# Reviewing a minibinder against Euzebya DsrE

The binder covers a surface of the sulfur reduction protein DsrE from Euzebya that centers on the target's last strand. Helices on either side present leucines, valines and a tryptophan, and several aspartates line the edges.

Target sequence: MRTTVLLSAGDCWPLHLSALLSQKGEEVTVVLLDRGADLARPAHPSNDRVATALAAGAAVLVDTDALRRRGIPPTAVADGIKPTDIPSVGDLLVDATDKAVWL

Starting binder, 86 residues: NEGEPDELLFVAVKVEEERRPDGSAVYYVYSRVVRLTVKGGRANYLRALALTRRIYEEPLPELVVIETPEPSKDPVFAEVMRLLLQ

This is the structural model for those sequences.
């Protein structure tokens, strides 16, 4: 099962959900969009929840346009989070996703 | 396996929390579940991505109200899992 979690509201609880899904054996990709890009900061209070999701085997991606719009330099992205863009998210949904949830 | 999905299950969810003076919490889980037909590759998905954003940004018609004796996301996680397993 390939599940993509689109995280745009800026809440951190979906990272915990993503870790639970990965622990249950799903192939999980989290995409940080819009306000969700704030969670990419290593100093963000929820950074340990990003690390937990990564440790559970989830991939975590962040939209670089969202980083720019929120004033987050690419060098200020937490370890393990990889850059993406909207066209690549579209490719992910077409090529590698069975279910998507937008939170 | 080659499994290119013909259909994408898309779930839009918004959660609101209300904490009560007695320490309990209420979660309002608004949702919409949509099955999208994926054909013709990337161009269709860019349009579908714009549609999914619009669906997420509009009011979500389904509502589940969850009361808990203390703040806990566990029943919210269970509800989201139920939506994903449809």
């Amino acid at each position: 099962m390939r599940t993509t979690v689109l995280l745009s509201a800026g809440d951190c609880w979906p990272l915990h959900l993503s870790a639970l899904l990965s622990q249950k054996g799903e192939e999980v990709t989290v995409v940080l969009l819009d306000r969700g890009a704030d969670l990419a900061r290593p100093a963000h209070p929820s950074n340990d929840r990003v690390a937990t999701a990564l440790a559970a085997g989830a991939a975590v991606l962040v939209d670089t346009d969202a980083l720019r719009r929120r004033g987050i330099p690419p060098t200020a992205v937490a370890d393990g989070i990889k850059p993406t863009d909207i066209p690549s998210v579209g490719d992910l949904l077409v090529d590698a996703t069975d279910k998507a949830v937008w939170l | 396996n080659e499994g290119e999905p013909d259909e994408l299950l898309f779930v839009a969810v918004k959660v609101e929390e209300e904490r009560r003076p007695d320490g309990s919490a209420v979660y309002y889980v608004y949702s919409r579940v949509v099955r999208l037909t994926v054909k013709g590759g990337r161009a269709n998905y860019l349009r579908a991505l714009a549609l999914t954003r619009r669906i997420y940004e509009e009011p979500l018609p389904e509502l589940v109200v969850i009361e808990t004796p203390e703040p806990s996301k566990d029943p919210v996680f269970a509800e989201v899992m139920r939506l994903l397993l449809q």

The binder's first strand pairs with the backbone of target D98, A100 and W102. Its first helix lies over target I86, G90 and W102, and its second covers target W13, L17 and L21. Every contact and outcome here reflects a computed picture of the complex, not an experiment. Each trial modifies the parent, meaning the best design so far.

## Trial 1: F10→M, Y45→M, R53→I

Binder F10 rests on target A100 and W102, and binder Y45 on target G90. Binder R53 forms a salt bridge with target D34 and touches W102. The predicted effect of these replacements on binding is strongly detrimental.

Binder M45 meets target V94, but M10 loses the tryptophan and I53 keeps it without the salt bridge. Either loss could contribute.

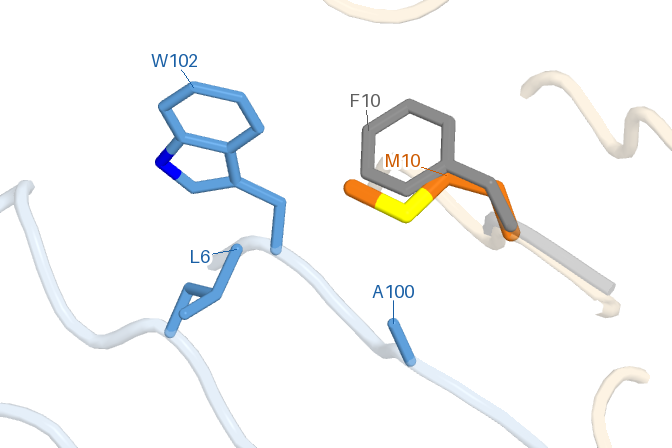
F10→M beside target L6, A100 and W102, with the old side chain gray, the new one orange and target residues blue. These views use one predicted model apiece and draw its polar contacts as dashes; only those that persist from model to model count as bonds in the text.

## Trial 2: L8→A, F10→Y, Y56→H

Binder L8 touches target T97 and K99, while binder F10 and Y56 both contact target W102. Following the replacements, the modelled complex shows severely impaired binding.

No reliable pose emerges, so contacts cannot identify the cause.

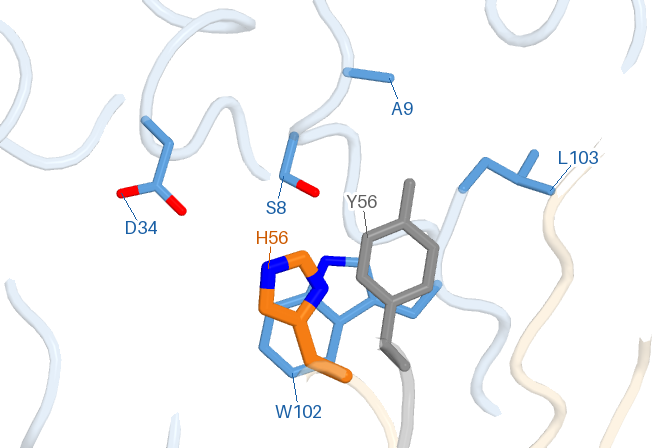
Y56→H near target D34, W102 and L103.

## Trial 3: F10→V, R53→I

Both original residues touch target W102, and the arginine also pairs with target D34. Carrying two branched aliphatic replacements, the binder is predicted to bind far worse than the parent.

The pose shifts: binder V10 only grazes the target strand, I53 moves against target L17, and binder R42 loses its salt bridge to target D91. The original pair probably helps hold the binder in place.

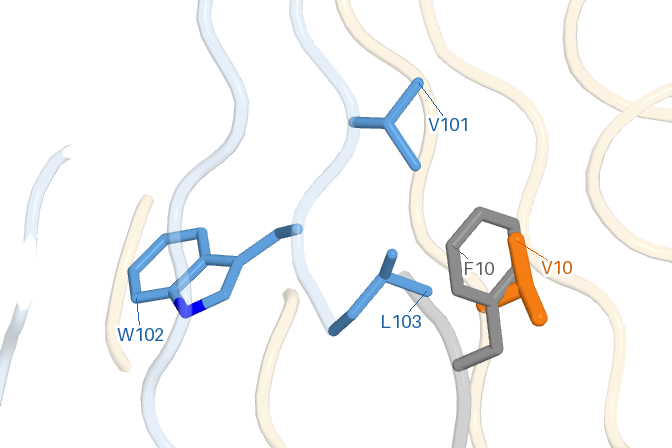
F10→V near target V101, W102 and L103, with the old binder laid onto the new pose.

## Trial 4: L49→M, L84→Y

Binder L49, in the first helix, touches target I86. Binder L84, in the second, meets target K99 and V101. After the replacements, predicted affinity is much lower.

The binder's placement is uncertain. Tyrosine may be too bulky at position 84, though it is not tested alone.

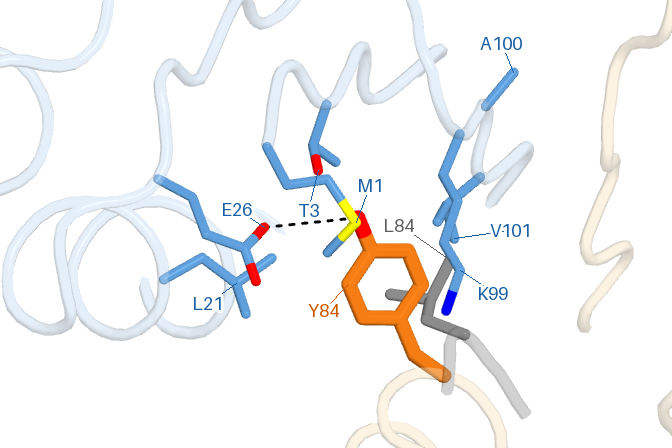
L84→Y among target L21, K99 and V101.

## Trial 5: P5→Q, L8→K

Binder P5, in a loop, only skims the target, while L8 lies against target T97 and K99. The computed effect on binding is detrimental.

Binder Q5 makes no lasting contact. Binder K8 hydrogen-bonds to the backbone of target V94 and T97 but approaches target R2. Repulsion or lost leucine packing may outweigh the new bonds.

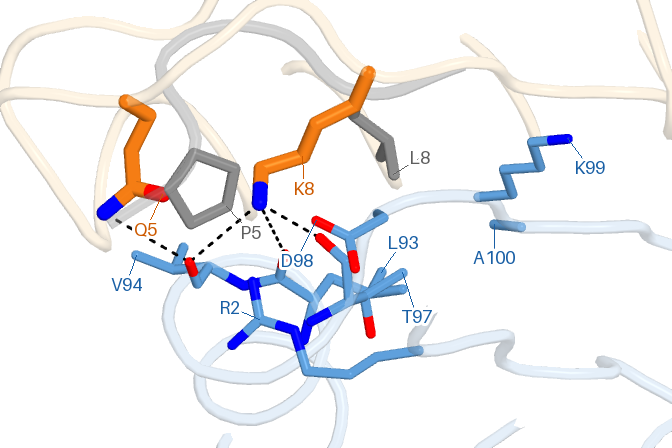
L8→K and P5→Q near target R2, V94, T97 and K99.

## Trial 6: Y45→L, R53→Y

In the binder's first helix, Y45 covers target G90, and R53 reaches target D34 and W102. Following the replacements, the complex shows greatly impaired binding in the prediction.

Binder L45 finds no steady partner, and Y53 only brushes target W102. The salt bridges to target D34 and D91 both disappear, plausibly loosening this helix.

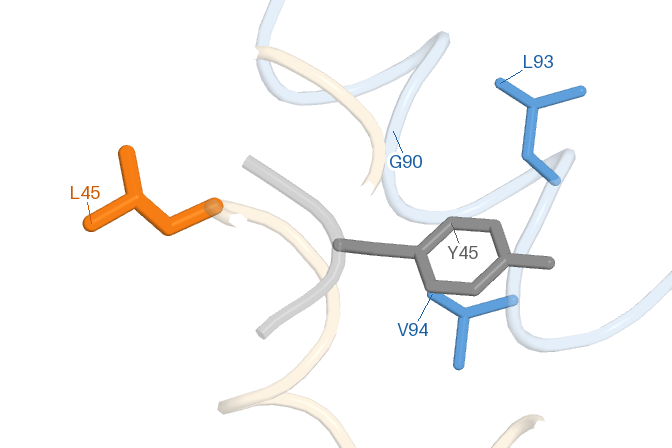
Y45→L opposite target G90, L93 and V94.

## Trial 7: E7→D, L9→Y, Y56→P

Binder E7 grazes target D98, L9 pairs with the target strand, and Y56 covers target W102 and L103. With these replacements, the binder is expected to bind far worse than the parent.

No dependable pose results. Proline lacks a backbone NH and could disturb the first helix, but the strand replacements may also matter.

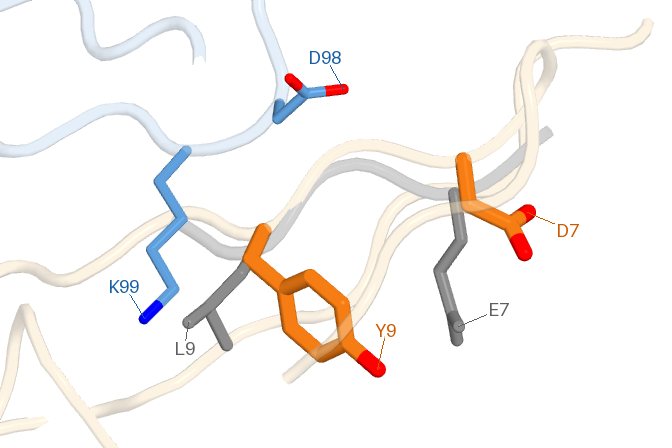
L9→Y and E7→D beside target D98 and K99.

## Trial 8: V13→R, V15→T, Y56→F

Binder V13 shares backbone hydrogen bonding with target W102, V15 touches target W13, and Y56 meets target W102 and L103. After the replacements, computed affinity is much lower.

The pose is unresolved. Placing charged and polar side chains against a hydrophobic surface is one possible cause.

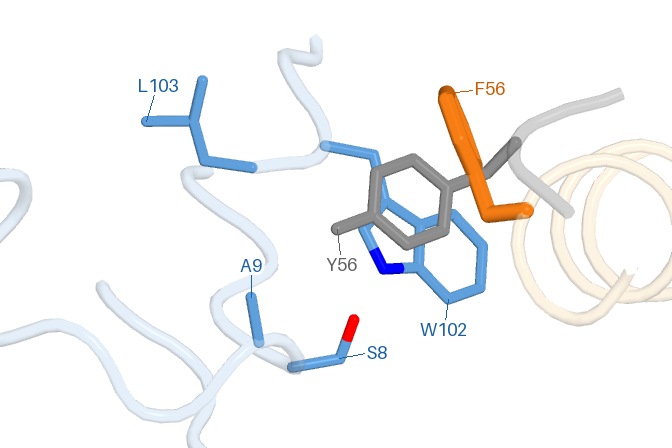
Y56→F near target W102 and L103, with the variant laid onto the earlier design's pose.

## Trial 9: D6→R, T52→M

Binder D6, on the first strand, has no stable target contact, and T52 touches target W102. The predicted effect on binding is strongly favorable, and this variant becomes the parent.

Despite the nearby charge of target R2, binder R6 forms a salt bridge with target D98 and hydrogen-bonds to the backbone of target L93, V94 and T97. Arginine's long, donor-rich side chain suits carbonyls exposed at a helix end. Binder M52 spans target A100 and W102, adding nonpolar contact. Either replacement, or both, may drive the gain.

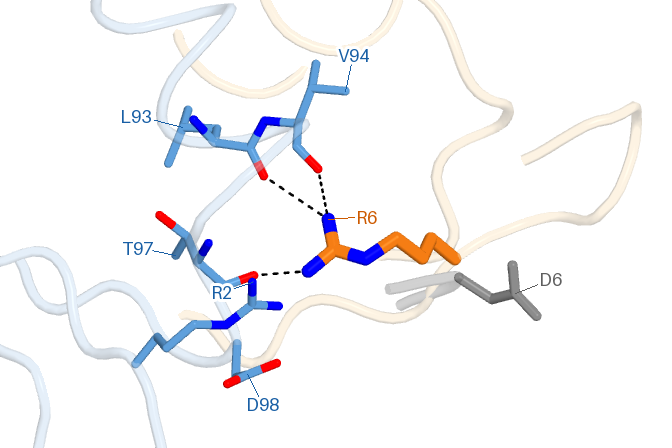
D6→R beside target R2, L93, V94, T97 and D98.

## Trial 10: Y45→W, R53→W, Y56→I

Binder Y45 now touches target L93 and V94, R53 pairs with target D34, and Y56 hydrogen-bonds to the backbone of target L103. Following the replacements, the modelled complex shows sharply impaired binding.

There is no trustworthy pose to inspect. Two tryptophans may crowd the helix face, and neither can supply a salt bridge.

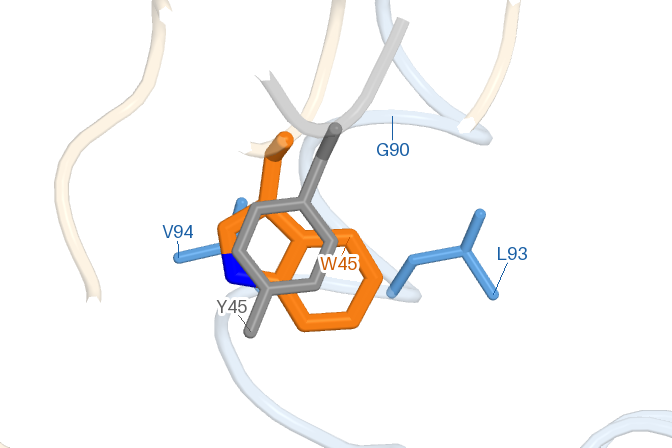
Y45→W near target G90, L93 and V94, with the variant laid onto the earlier design's pose.

## Trial 11: F10→Y, V76→Y

Binder F10 sits against target A100 and W102, and binder V76 against target W13. Carrying both tyrosines, the binder is predicted to bind worse than the parent.

Binder Y10 keeps the same partners, but Y76 disengages and M81 loses target L20. Weaker second-helix packing or an awkwardly buried hydroxyl at position 10 could be responsible.

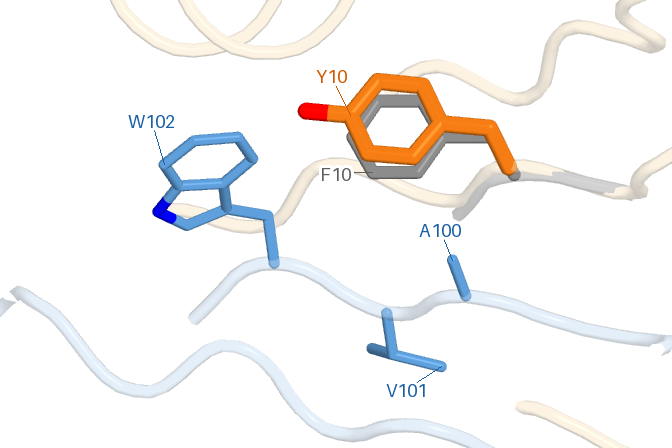
F10→Y against target A100, V101 and W102.

## Trial 12: R6→W, Y56→F, K73→H

Binder R6 engages target D98 and nearby backbone, Y56 hydrogen-bonds to target L103, and K73 skims target W13. After the replacements, expected affinity is lower.

Binder W6 leans on target V94 and H73 on target W13, while F56 retains its ring contacts. The added packing apparently does not repay the polar bonds lost at positions 6 and 56.

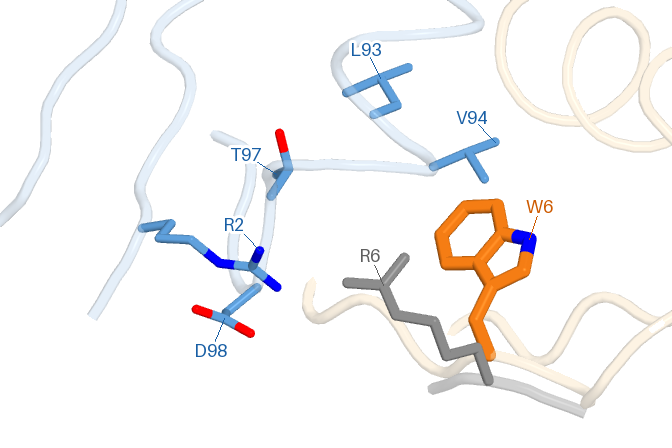
R6→W near target R2, V94 and D98.

## Trial 13: R42→M, L84→V

Binder R42 forms a salt bridge with target D91, while L84 touches target L21 and V101 and bonds through its backbone to target K99. The modelled effect on binding is detrimental.

Binder V84 preserves those contacts, whereas M42 has no steady partner. The missing salt bridge is the likelier cause, although packing also shifts elsewhere.

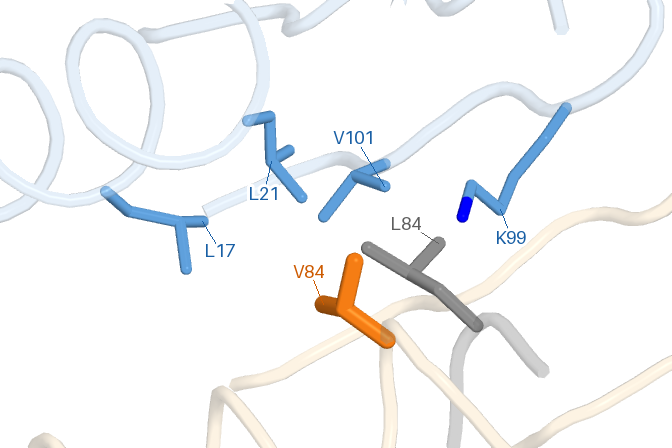
L84→V among target L17, L21, K99 and V101.

## Trial 14: R6→S, L49→E, M81→I

Binder R6 pairs with target D98, L49 nestles among target V89, L93 and W102, and M81 covers target L17, L20, L21 and K24. Following the replacements, the complex shows greatly impaired predicted binding.

Binder S6 loses contact, E49 meets only target I86, and I81 hardly reaches the target helix. The salt bridge to target D91 also goes. The damage is probably spread across these sites.

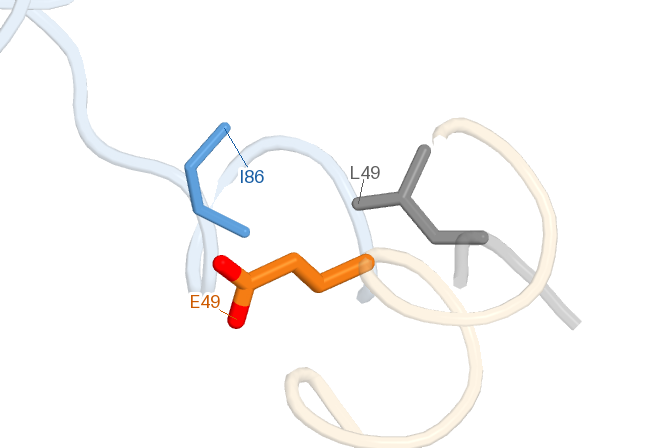
L49→E beside target I86, with the old binder laid onto the new pose.

## Trial 15: L9→V, L49→A

Binder L9 pairs with the target strand and rests on target K99, while L49 contacts target V89, L93 and W102. Carrying the smaller side chains, the binder is expected to bind far worse than the parent.

Binder V9 keeps the backbone pairing but loses the lysine contact, and A49 falls short of the target. Strand pairing seems unable to compensate for lost side-chain packing.

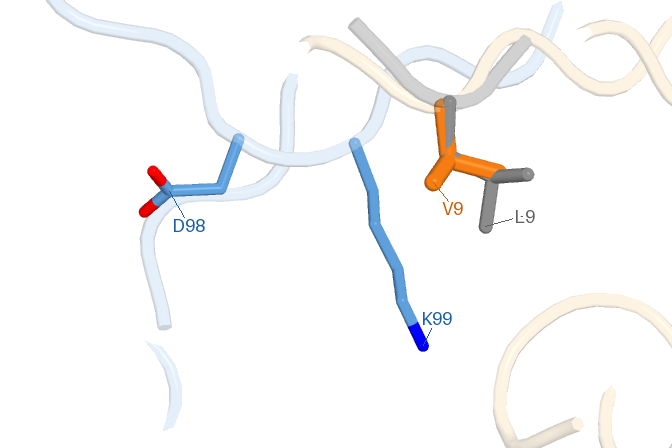
L9→V beside target D98 and K99.

## Trial 16: K39→R, Y45→A, F77→I

Binder K39, in a loop, has no consistent contact. Binder Y45 covers target L93 and V94, and F77 meets target W13, H16, L17 and L20. After the replacements, predicted affinity is higher, and all three carry forward into the new parent.

Binder R39 grazes target V94, A45 fits against target G90 and V94, and I77 keeps its partners except target L20. Binder V38, L46 and L49 gain target V94, P87 and I86, respectively, though other contacts lapse. A small residue opposite the glycine may let the helix settle better, but its contribution is not isolated.

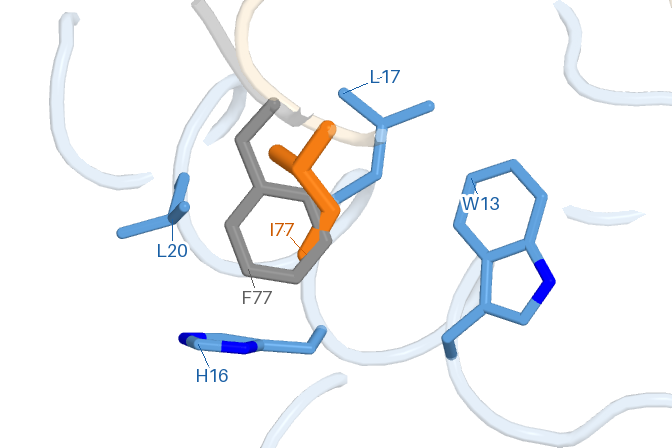
F77→I among target W13, H16, L17 and L20.

## Trial 17: L49→N, L84→M

Binder L49 now touches target I86, V89, G90, L93 and W102, and binder L84 meets target K99 and V101. The predicted effect on binding is roughly neutral, so the parent stays.

Binder N49 retains only target L93, while M84 keeps its backbone bond and reaches target L21. Methionine may offset the loss, or this parent may depend less on position 49. The contacts do not settle which.

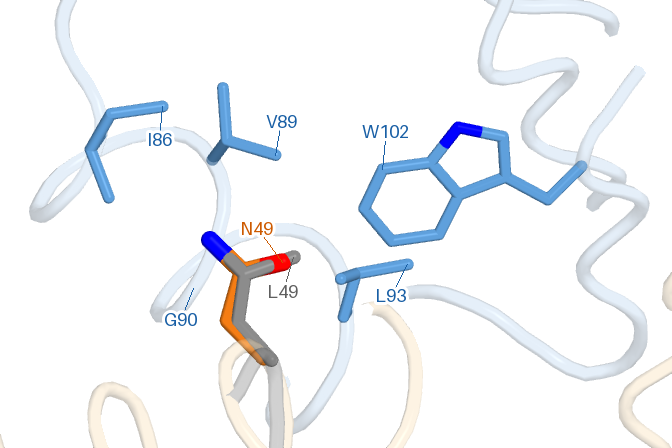
L49→N near target I86, V89, G90, L93 and W102.

## Trial 18: A45→S, Y56→H, K73→Y

Binder A45 faces target G90 and V94, Y56 touches target W102 and L103, and K73 lies on target W13. Following the replacements, the modelled complex shows essentially unchanged binding, and the parent is retained.

Binder S45 stays small and adds a hydrogen bond to target D91, H56 loses target L103, and Y73 keeps target W13. Gain and loss may cancel.

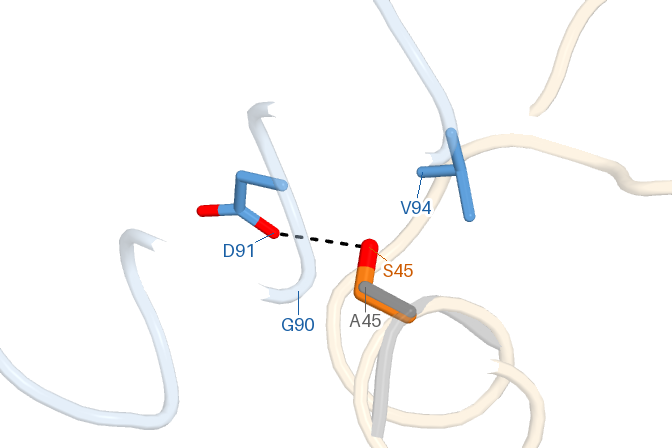
A45→S opposite target G90, D91 and V94.

## Trial 19: G40→P, M81→E

Binder G40, in a loop, brushes target V94 and D95, while M81 contacts target L17, L21 and K24. Carrying both replacements, the binder is predicted to bind about like the parent, which stays.

Binder P40 remains peripheral. Binder E81 keeps target L17 and forms a salt bridge with target K24, perhaps compensating for lost hydrophobic contact.

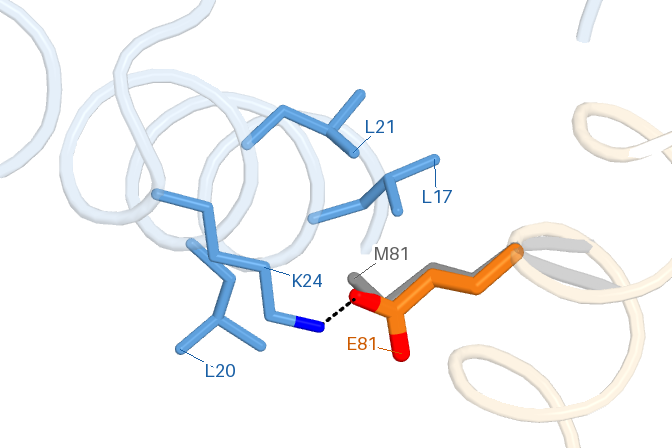
M81→E near target L17, L20, L21 and K24.

## The best design and what the target wants

The best design comes from trial 16 and carries D6→R, K39→R, Y45→A, T52→M and F77→I. It is predicted to bind far better than the start, with a confidently modelled interface.

Final sequence: NEGEPRELLFVAVKVEEERRPDGSAVYYVYSRVVRLTVRGGRANALRALALMRRIYEEPLPELVVIETPEPSKDPVIAEVMRLLLQ

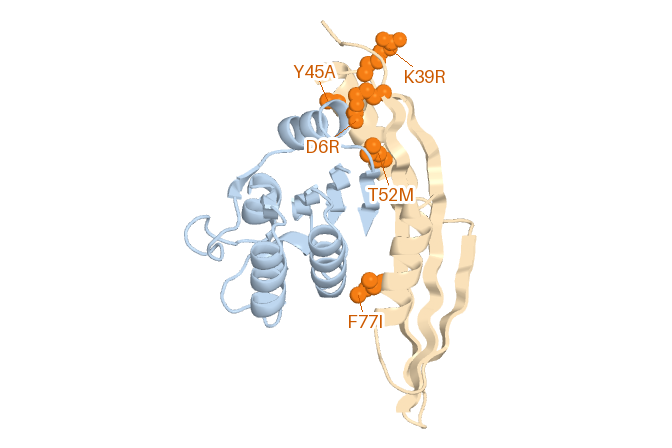
The final complex, with the target pale blue, the binder pale orange and side chains that differ from the start as orange spheres.

The predictions favor a binder whose L9, V11 and V13 pair with the target's last strand, with F10, M52, R53 and Y56 gathered around target W102. They also favor arginines at binder positions 6, 42 and 53, facing target D98, D91 and D34, respectively. Every variant that removes one of these fares worse, although always alongside other replacements.

On the binder's first helix, the preferred pattern is a small residue, alanine or serine, at 45 and leucine at 49, though asparagine there is tolerated alongside M84. On the second, moderately sized nonpolar residues at 76, 77, 80 and 84 cover target W13, L17 and V101, while position 81 accepts methionine or glutamate.

The predictions argue against combinations that give up F10, replace the strand's nonpolar residues with charged ones, introduce proline at 56, or place tyrosine at 76 or 84. Because all these replacements come in groups, each warning is an inference about the individual position.